The target is a bacterial protein containing a ParE-like toxin domain. Its site is a largely hydrophobic face of beta strands, bordered by helices and an acidic turn.

Target sequence: MISHTTDRFRKALKELPDHIQHQAKVAFELWKKNPYHPSLRFKQIHSSKPIYSVRIGRGYRAIGVQEDEVMIWFWIGSHADYDKLITQI

The binder is an antibody Fv that starts as: VH: QVQLVQSGAEVKKPGASVKLSCKASGFTSNRLIISWVRQAPGQGLEWMGEIIFKDGKTNYAQKFQGRVTITADTSTSTAYMELSSLRSEDTAVYYCARVLRFPIPFPNVEYLTYISSWGQGTLVTVSS VL: DIQMTQSPSSLSASVGDKVTITCHASQGINENLAWYQQKPGKAPKPLIYANTNLGSGVPSRFSGGGSGADYTLTISSLQPEDFATYYCQQVFRFPFTFGQGTKVEIK

Modelled complex:
């Protein structure tokens, strides 16, 4: 698996508290080893597009899009912002 | 890793046709997209067209419309490019390339597209 | 068709130099731009996608920038393995046209 981030994702990540930035790093390393680890809550969030989310700590989520061996993480934010966002897709 | 293996070199006379193949392996998605790009000796890269395996949809550069046909065999993961009415100017190395296209739904729906891997190239020489 | 024009067509540089290559699109392409490196006799190699994102395994000395119709590829400190021809490609609208290439040669 190859993991990339967008510029928008990197900017959003930098604006989060330092401990959340660390938790994101830990979550992505865990995802590479075992994407189905229960703590990640890795799941497809679009009915037809290969768009997925993972849990970052207790209050955050990240969203990515996958094709074959490549995942591109394009969004990260609070669970509240995530809930608002996913009602629109 | 994803690999693209192309058919061997061809020598053709003007007016003939050529059909090249490109076999993809090492991928896990059924959303394979293959493009064809050529490069004449000492020249730059020229995009010819692409095919989406899932539905057979093609897009061609206008310059080649009517002379190029791109097809796919999903059962063998193989794309083909046929170029007809060959001329000496069609002498080039022909590359197939794997395209990744990522649908990003917000803030606005957009696609992130790029060529992720290239075949080794196939030389086609057109001479009288 | 969107025309892509690279500058310069060629350049000579020494190891350690900063190199900047520009790519001009005939219309705005909303950062839908990729960069490729090609060495003689080899297929092109992906460097950058979506203007600013490094491809897998690409050294951090490579960077992309720009917006609208005008884009740059920068090599912050040229290495011996960076002598090659570089191409930009717009992936905004079919046909996905390339720039004519920029050859980077050893001085």

Residues are numbered sequentially along each chain, not by an antibody scheme. Binder residues are marked VH or VL, and all others belong to the target. Every structure and every effect on binding described here is a computed prediction, not a measurement.

In the starting design, CDR-H3 lies across Val65, Val70, Ile72 and Phe74. CDR-H1 meets the acidic turn at Glu67 and Asp68, and CDR-L2 sits by the target's N-terminal segment. Each variant is made from the best design so far, called the parent, and compared with it.

The first variant changes VH Asn108 to Gly, VL Asn53 to Leu, VL Val91 to Leu and VL Phe92 to Trp. Only VL Asn53, in CDR-L2, has a steady contact, a hydrogen bond to Arg10. Predicted binding is reduced. VL Leu53 trades that bond for packing against His4, and VH Phe106 loses Ile63, but the decline cannot be assigned to any one change.

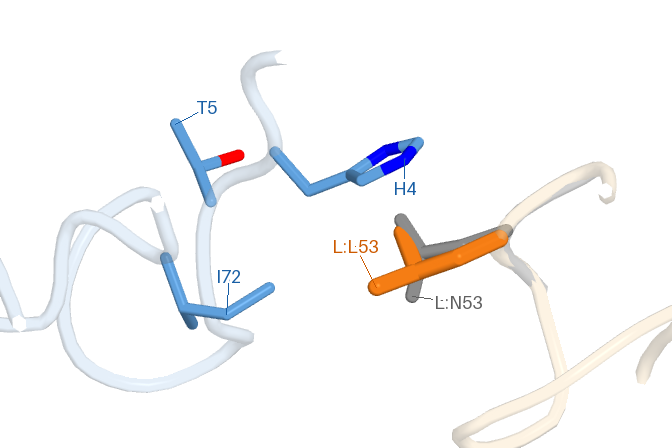
VL Asn53 to Leu near His4, Thr5 and Ile72, with the parent laid onto the new pose; the old side chain is gray, the new one orange and target residues blue. Only one of the repeated predictions is pictured each time, with dashes for its possible hydrogen bonds; the text follows the consensus of the predictions, so the two can differ.

VH Phe27, a CDR-H1 residue that only grazes Asp68, is changed to Tyr. Predicted affinity stays about the same, and the parent is kept. The tyrosine packs against Asp68 and hydrogen bonds to it, while VH Thr28 and VH Ser29 each lose a bond to that residue. Gain and loss probably cancel.

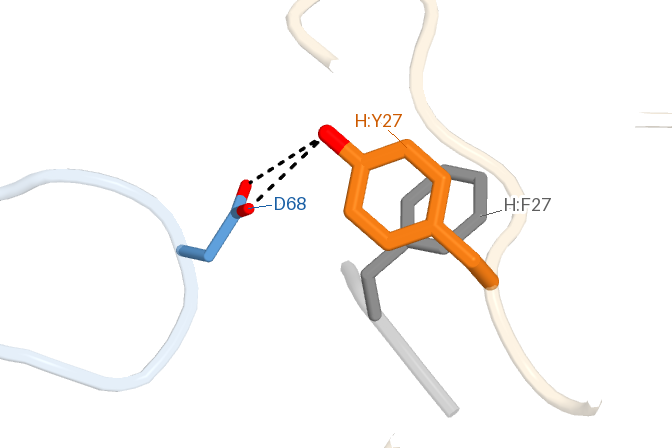
VH Phe27 to Tyr beside Asp68.

Two CDR-H3 changes come together, VH Phe102 to Tyr and VH Tyr114 to Arg. The phenylalanine nestles among Val65, Gln66, Glu67, Val70 and Ile72, while VH Tyr114 just brushes Val70. The modelled interaction gets much weaker, and the binder can no longer be placed reliably. Burying a hydroxyl or bringing a charge near this greasy patch could each be costly.

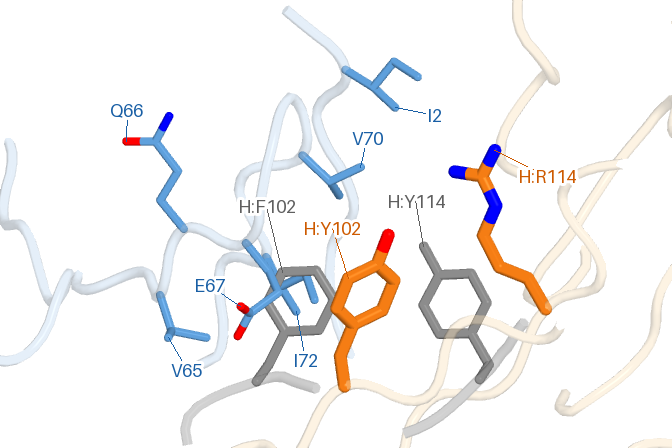
VH Phe102 to Tyr and VH Tyr114 to Arg, with Ile2, Val65, Glu67, Val70 and Ile72.

VH Leu100, which rests on Val70 from CDR-H3, is changed to Phe. Predicted affinity decreases. The new ring reaches Val65, Glu67 and Ile72, and VH Arg98 gains a salt bridge to Glu67, but VH Phe102 gives up Glu67 and Val70 and touches Ile51 instead. The larger residue seems to crowd its neighbour out of a good seat.

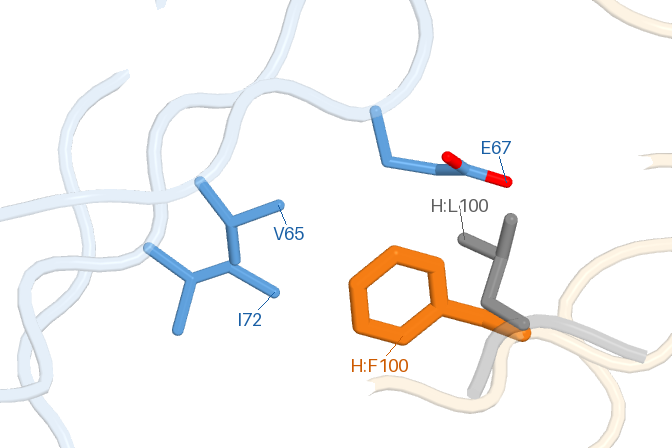
VH Leu100 to Phe near Val65, Glu67 and Ile72, with the parent laid onto the new pose.

The next variant changes VH Arg98 to Tyr and VL Asn53 to Asp. The arginine, at the base of CDR-H3, forms salt bridges with Asp68 and Glu69, and the asparagine bonds to Arg10. Predicted binding is sharply reduced, with no dependable arrangement of the complex. Losing a positive charge opposite the acidic turn is a plausible cause, though it is not tested alone.

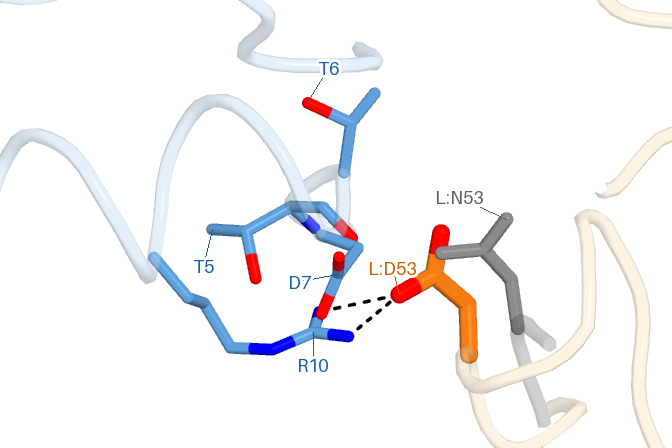
VL Asn53 to Asp, with Thr5, Thr6, Asp7 and Arg10.

VH Leu112, a CDR-H3 residue lying against Ile72, is changed to Gly. Predicted affinity decreases steeply, and the binder's position becomes uncertain. Glycine removes the side chain and frees the backbone, so it probably costs both hydrophobic cover for Ile72 and support for the loop.

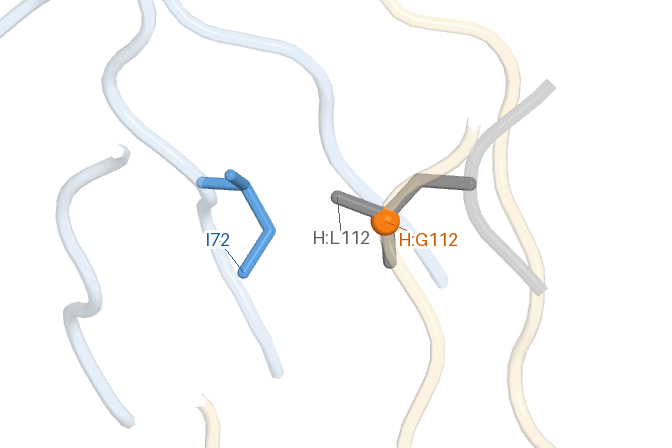
VH Leu112 to Gly beside Ile72.

In the middle of CDR-H3, VH Phe106 is changed to Tyr. The phenylalanine touches Ile63, Phe74, Trp75, Leu85 and Ile89. Predicted binding is improved, and this variant becomes the parent. The tyrosine keeps Phe74, Trp75 and Leu85 but exchanges the isoleucines for Arg8. Its hydroxyl may suit the border between the hydrophobic patch and the polar helix.

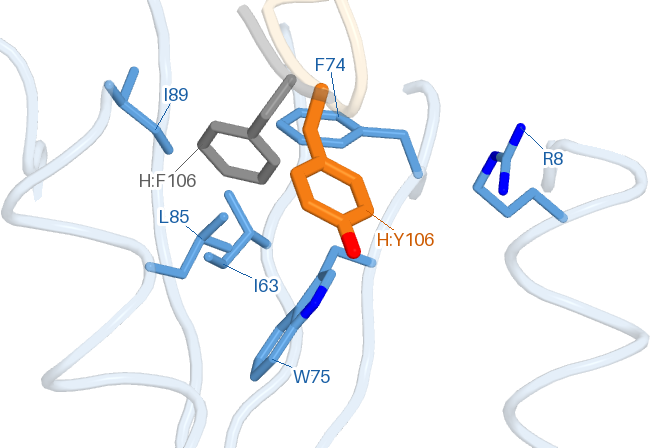
VH Phe106 to Tyr among Arg8, Ile63, Phe74, Trp75, Leu85 and Ile89.

VH Leu112, still against Ile72, is now changed to Ile. The modelled interaction gets stronger, and the change is carried forward. The Ile72 contact remains, VH Ile104 gains Val65, and VH Arg98 stops packing against Asp68. A beta-branched side chain may settle the loop into a better fit while staying just as hydrophobic.

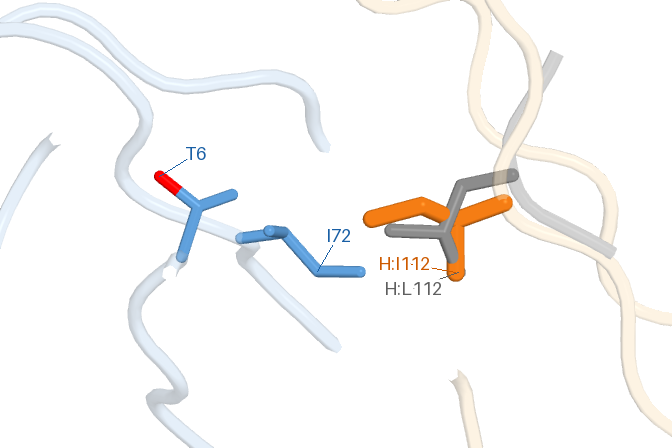
VH Leu112 to Ile, with Thr6 and Ile72.

Another variant combines VH Phe53 to Pro, VH Glu110 to Tyr, VL Asn53 to Leu and VL Leu54 to Lys. The VH residues, in CDR-H2 and CDR-H3, have no lasting contact; VL Asn53 bonds to Arg10, and VL Leu54 skims His4. Predicted affinity increases, and all four changes enter the parent.

VL Lys54 makes a backbone hydrogen bond to His4, and VH Ser29 gains a bond to Glu67. VL Leu53 lightly touches Thr5, Thr6 and Arg10, and VH Tyr110 just reaches Thr6. The new bonds may help, but no single change can be credited, and VL Leu53 was also part of the weaker first variant.

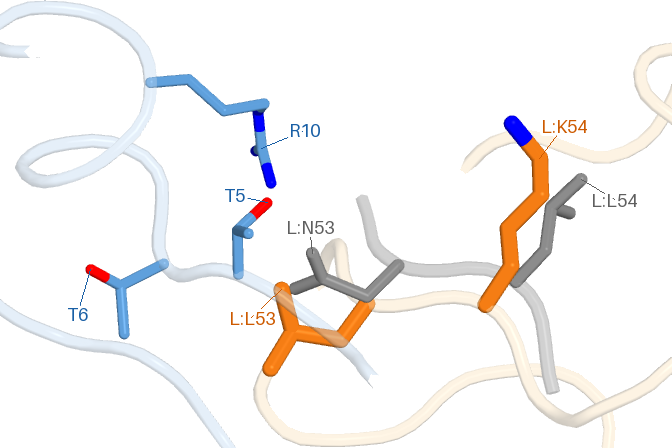
VL Asn53 to Leu and VL Leu54 to Lys, with Thr5, Thr6 and Arg10.

VH Leu100 to Asp is paired with VH Tyr114 to Phe. In this parent both old residues graze Val70, and the leucine also grazes Glu67 and Asp68. Predicted binding is greatly reduced. Neither new residue holds a contact, CDR-H1 loses its backbone bonds to Asp68, and VH Pro103 leaves Val65. The acidic turn probably repels the aspartate, although the missing hydroxyl may also matter.

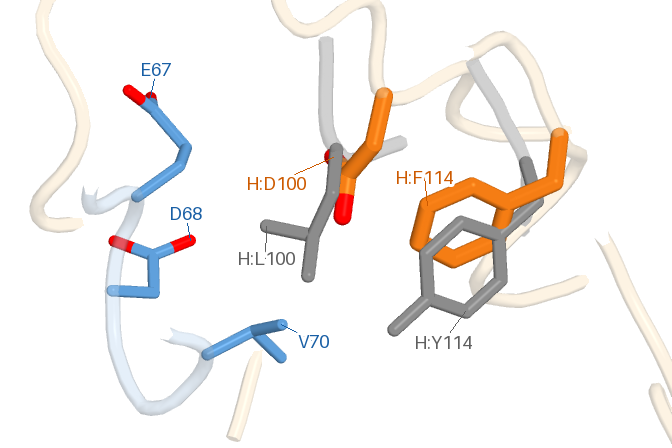
VH Leu100 to Asp and VH Tyr114 to Phe, with Glu67, Asp68 and Val70.

Next come VH Ser29 to Arg and VH Ile104 to Ala. The serine hydrogen bonds to Glu67 and, through its backbone, to Asp68, while the isoleucine lies on Val65 and Phe74. The modelled interaction gets far weaker, leaving no trustworthy picture of the contacts. Arginine may be too bulky despite its complementary charge, or alanine too small to cover the hydrophobic face.

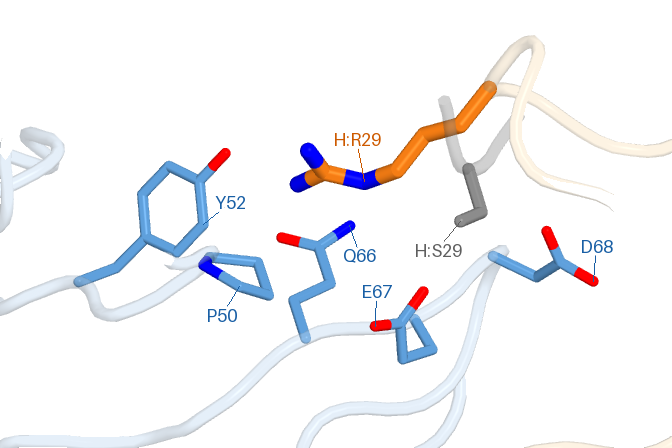
VH Ser29 to Arg near Pro50, Tyr52, Glu67 and Asp68, with the variant laid onto the parent's pose.

The same VH Ser29 is changed to Ala, along with VL Ser56 to Tyr, a CDR-L2 position touching Ile2. Predicted binding is essentially unchanged, so the parent stays. The alanine has no steady contact, VH Thr28 loses its backbone bond to Asp68, and the tyrosine keeps Ile2. Either these CDR-H1 bonds contribute little or the tyrosine makes up for them.

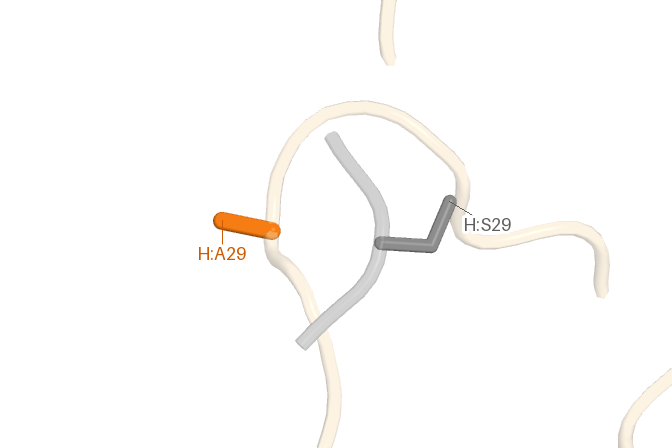
VH Ser29 to Ala, with the parent laid onto the new pose and no target residue close enough to draw.

VH Ser29 to Asp is then tried with VL Leu53 to Asp. The serine bonds to the acidic turn, and the leucine brushes Thr5, Thr6 and Arg10. There is a large decrease in predicted affinity. Both aspartates bond to the target's backbone, and VL Asp53 forms a salt bridge with Arg10. However, VH Asp29 sits near Glu67 and Asp68, and VL Asp53 near Asp7. Repulsion likely outweighs the new bonds, and CDR-H3 also loses some packing on Val65 and Arg8.

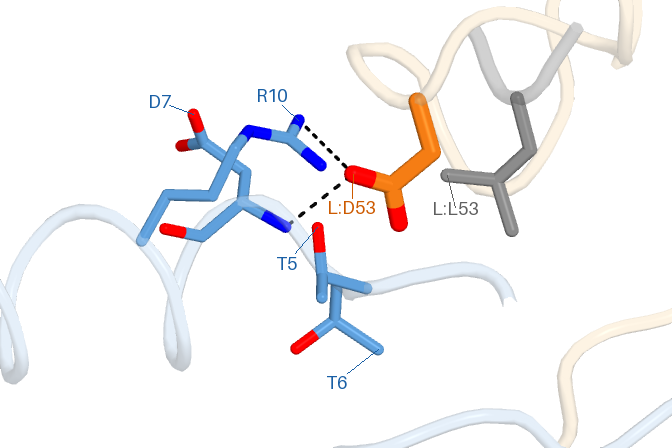
VL Leu53 to Asp, with Thr5, Thr6, Asp7 and Arg10.

Within CDR-H3, one variant changes VH Phe102 to Ile, VH Tyr106 to Phe, VH Pro107 to Arg and VH Tyr114 to Val. These touch, respectively, the patch around Val65 and Val70, the patch around Trp75, Arg8, and the edge of Val70. The modelled interaction gets much weaker. VH Ile102 misses Gln66 and Val70, neither VH Phe106 nor VH Arg107 holds Arg8, and VH Val114 has no steady partner. Poorer filling, a looser loop and a positive charge introduced near Arg8 could all contribute.

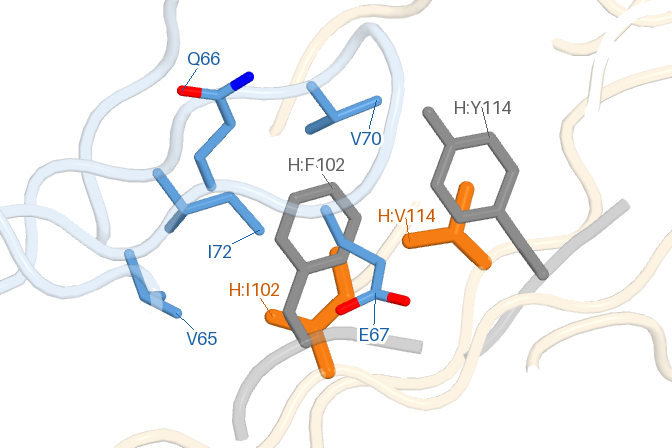
VH Phe102 to Ile and VH Tyr114 to Val, with Val65, Gln66, Glu67, Val70 and Ile72.

VH Pro105, which meets Ile51, Phe74 and Ile89, is changed to Ile. Predicted affinity is about level, and the change is not kept. The isoleucine retains those partners and adds Lys49, while VH Ile104 loses Val65. This CDR-H3 position appears to accept another nonpolar shape.

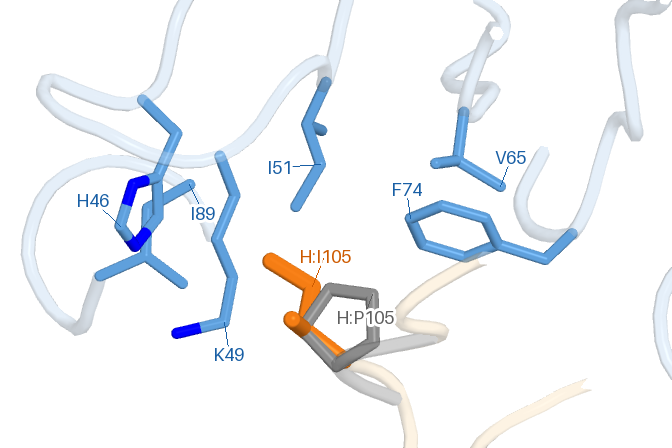
VH Pro105 to Ile, with Lys49, Ile51, Phe74 and Ile89.

Also in CDR-H3, VH Pro103 to Ser is combined with VH Ile115 to Phe. The proline sits on Val65, and the isoleucine has no regular contact. Predicted binding is improved, making this the new parent. The serine only grazes Val65, and the phenylalanine finds no steady partner. VH Leu100 gains Glu67 and VL Leu53 gains His4, but CDR-H1 loses its backbone bonds to Asp68 and VH Pro105 loses Ile51. These contacts do not clearly explain the gain.

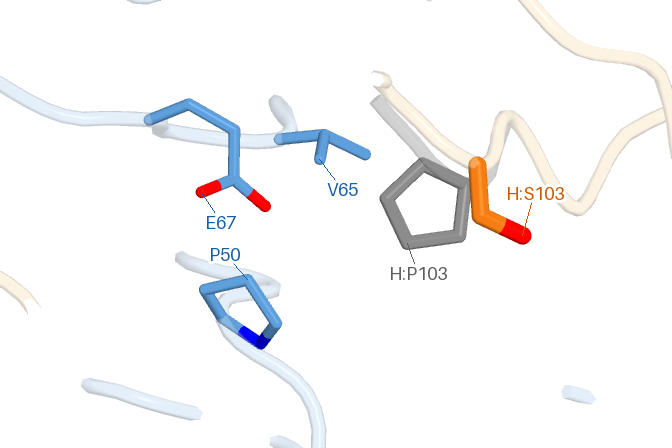
VH Pro103 to Ser, with Pro50, Val65 and Glu67.

VH Thr28 to Lys is tried with VL Glu31 to Arg. The threonine now hardly reaches Asp68, and the CDR-L1 glutamate lies near the like charge of Asp7. The modelled interaction is about as strong as before, and the parent is retained. The arginine forms a salt bridge with Asp7, while the lysine holds no contact. A bridge at the rim may barely repay the cost of displacing water, or the two changes may offset each other.

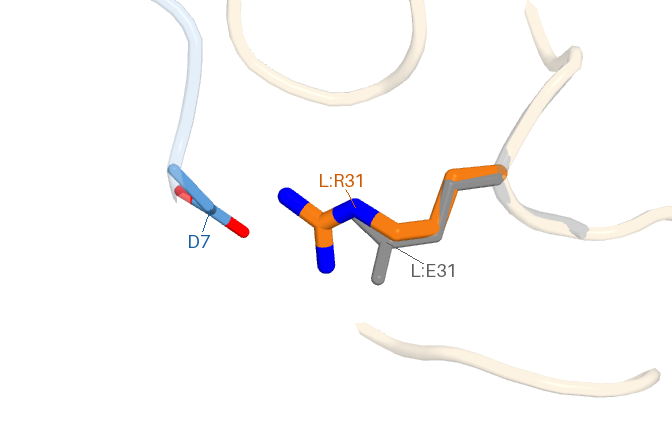
VL Glu31 to Arg beside Asp7.

The best design overall is the parent that gained VH Ser103 and VH Phe115. It also carries VH Pro53, VH Tyr106, VH Tyr110, VH Ile112, VL Leu53 and VL Lys54. Its predicted binding is greatly improved over the start, and its interface is modelled with confidence.

Final sequence: VH: QVQLVQSGAEVKKPGASVKLSCKASGFTSNRLIISWVRQAPGQGLEWMGEIIPKDGKTNYAQKFQGRVTITADTSTSTAYMELSSLRSEDTAVYYCARVLRFSIPYPNVYYITYFSSWGQGTLVTVSS VL: DIQMTQSPSSLSASVGDKVTITCHASQGINENLAWYQQKPGKAPKPLIYANTLKGSGVPSRFSGGGSGADYTLTISSLQPEDFATYYCQQVFRFPFTFGQGTKVEIK

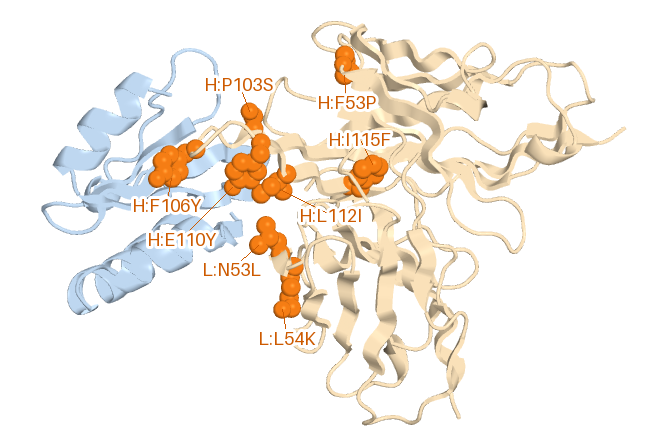
The whole final complex, with the target pale blue, the binder pale orange and side chains that differ from the start as orange spheres.

For this target, the predictions favor a closely fitted, hydrophobic CDR-H3. VH Phe102 covers Val65, Val70 and Ile72, VH Ile104 and VH Pro105 cover Phe74, and VH Pro107 rests on Arg8. Single changes give the clearest preferences: tyrosine over phenylalanine at VH 106, isoleucine over leucine at VH 112, and leucine over phenylalanine at VH 100. VH 105 takes proline or isoleucine. Around this core, the favored design sets VH Arg31 and VH Arg98 against Glu67 and Asp68, and holds His4 with VL Leu53 and the backbone of VL Lys54.

The predictions argue against glycine at VH 112. With less certainty, because these changes came in combinations, they also argue against replacing VH Phe102 or VH Arg98, shrinking VH Ile104, and placing acidic residues opposite Glu67 and Asp68. An extra hydrogen bond or salt bridge at the rim does not reliably increase predicted affinity, so preserving the packing of the core comes first.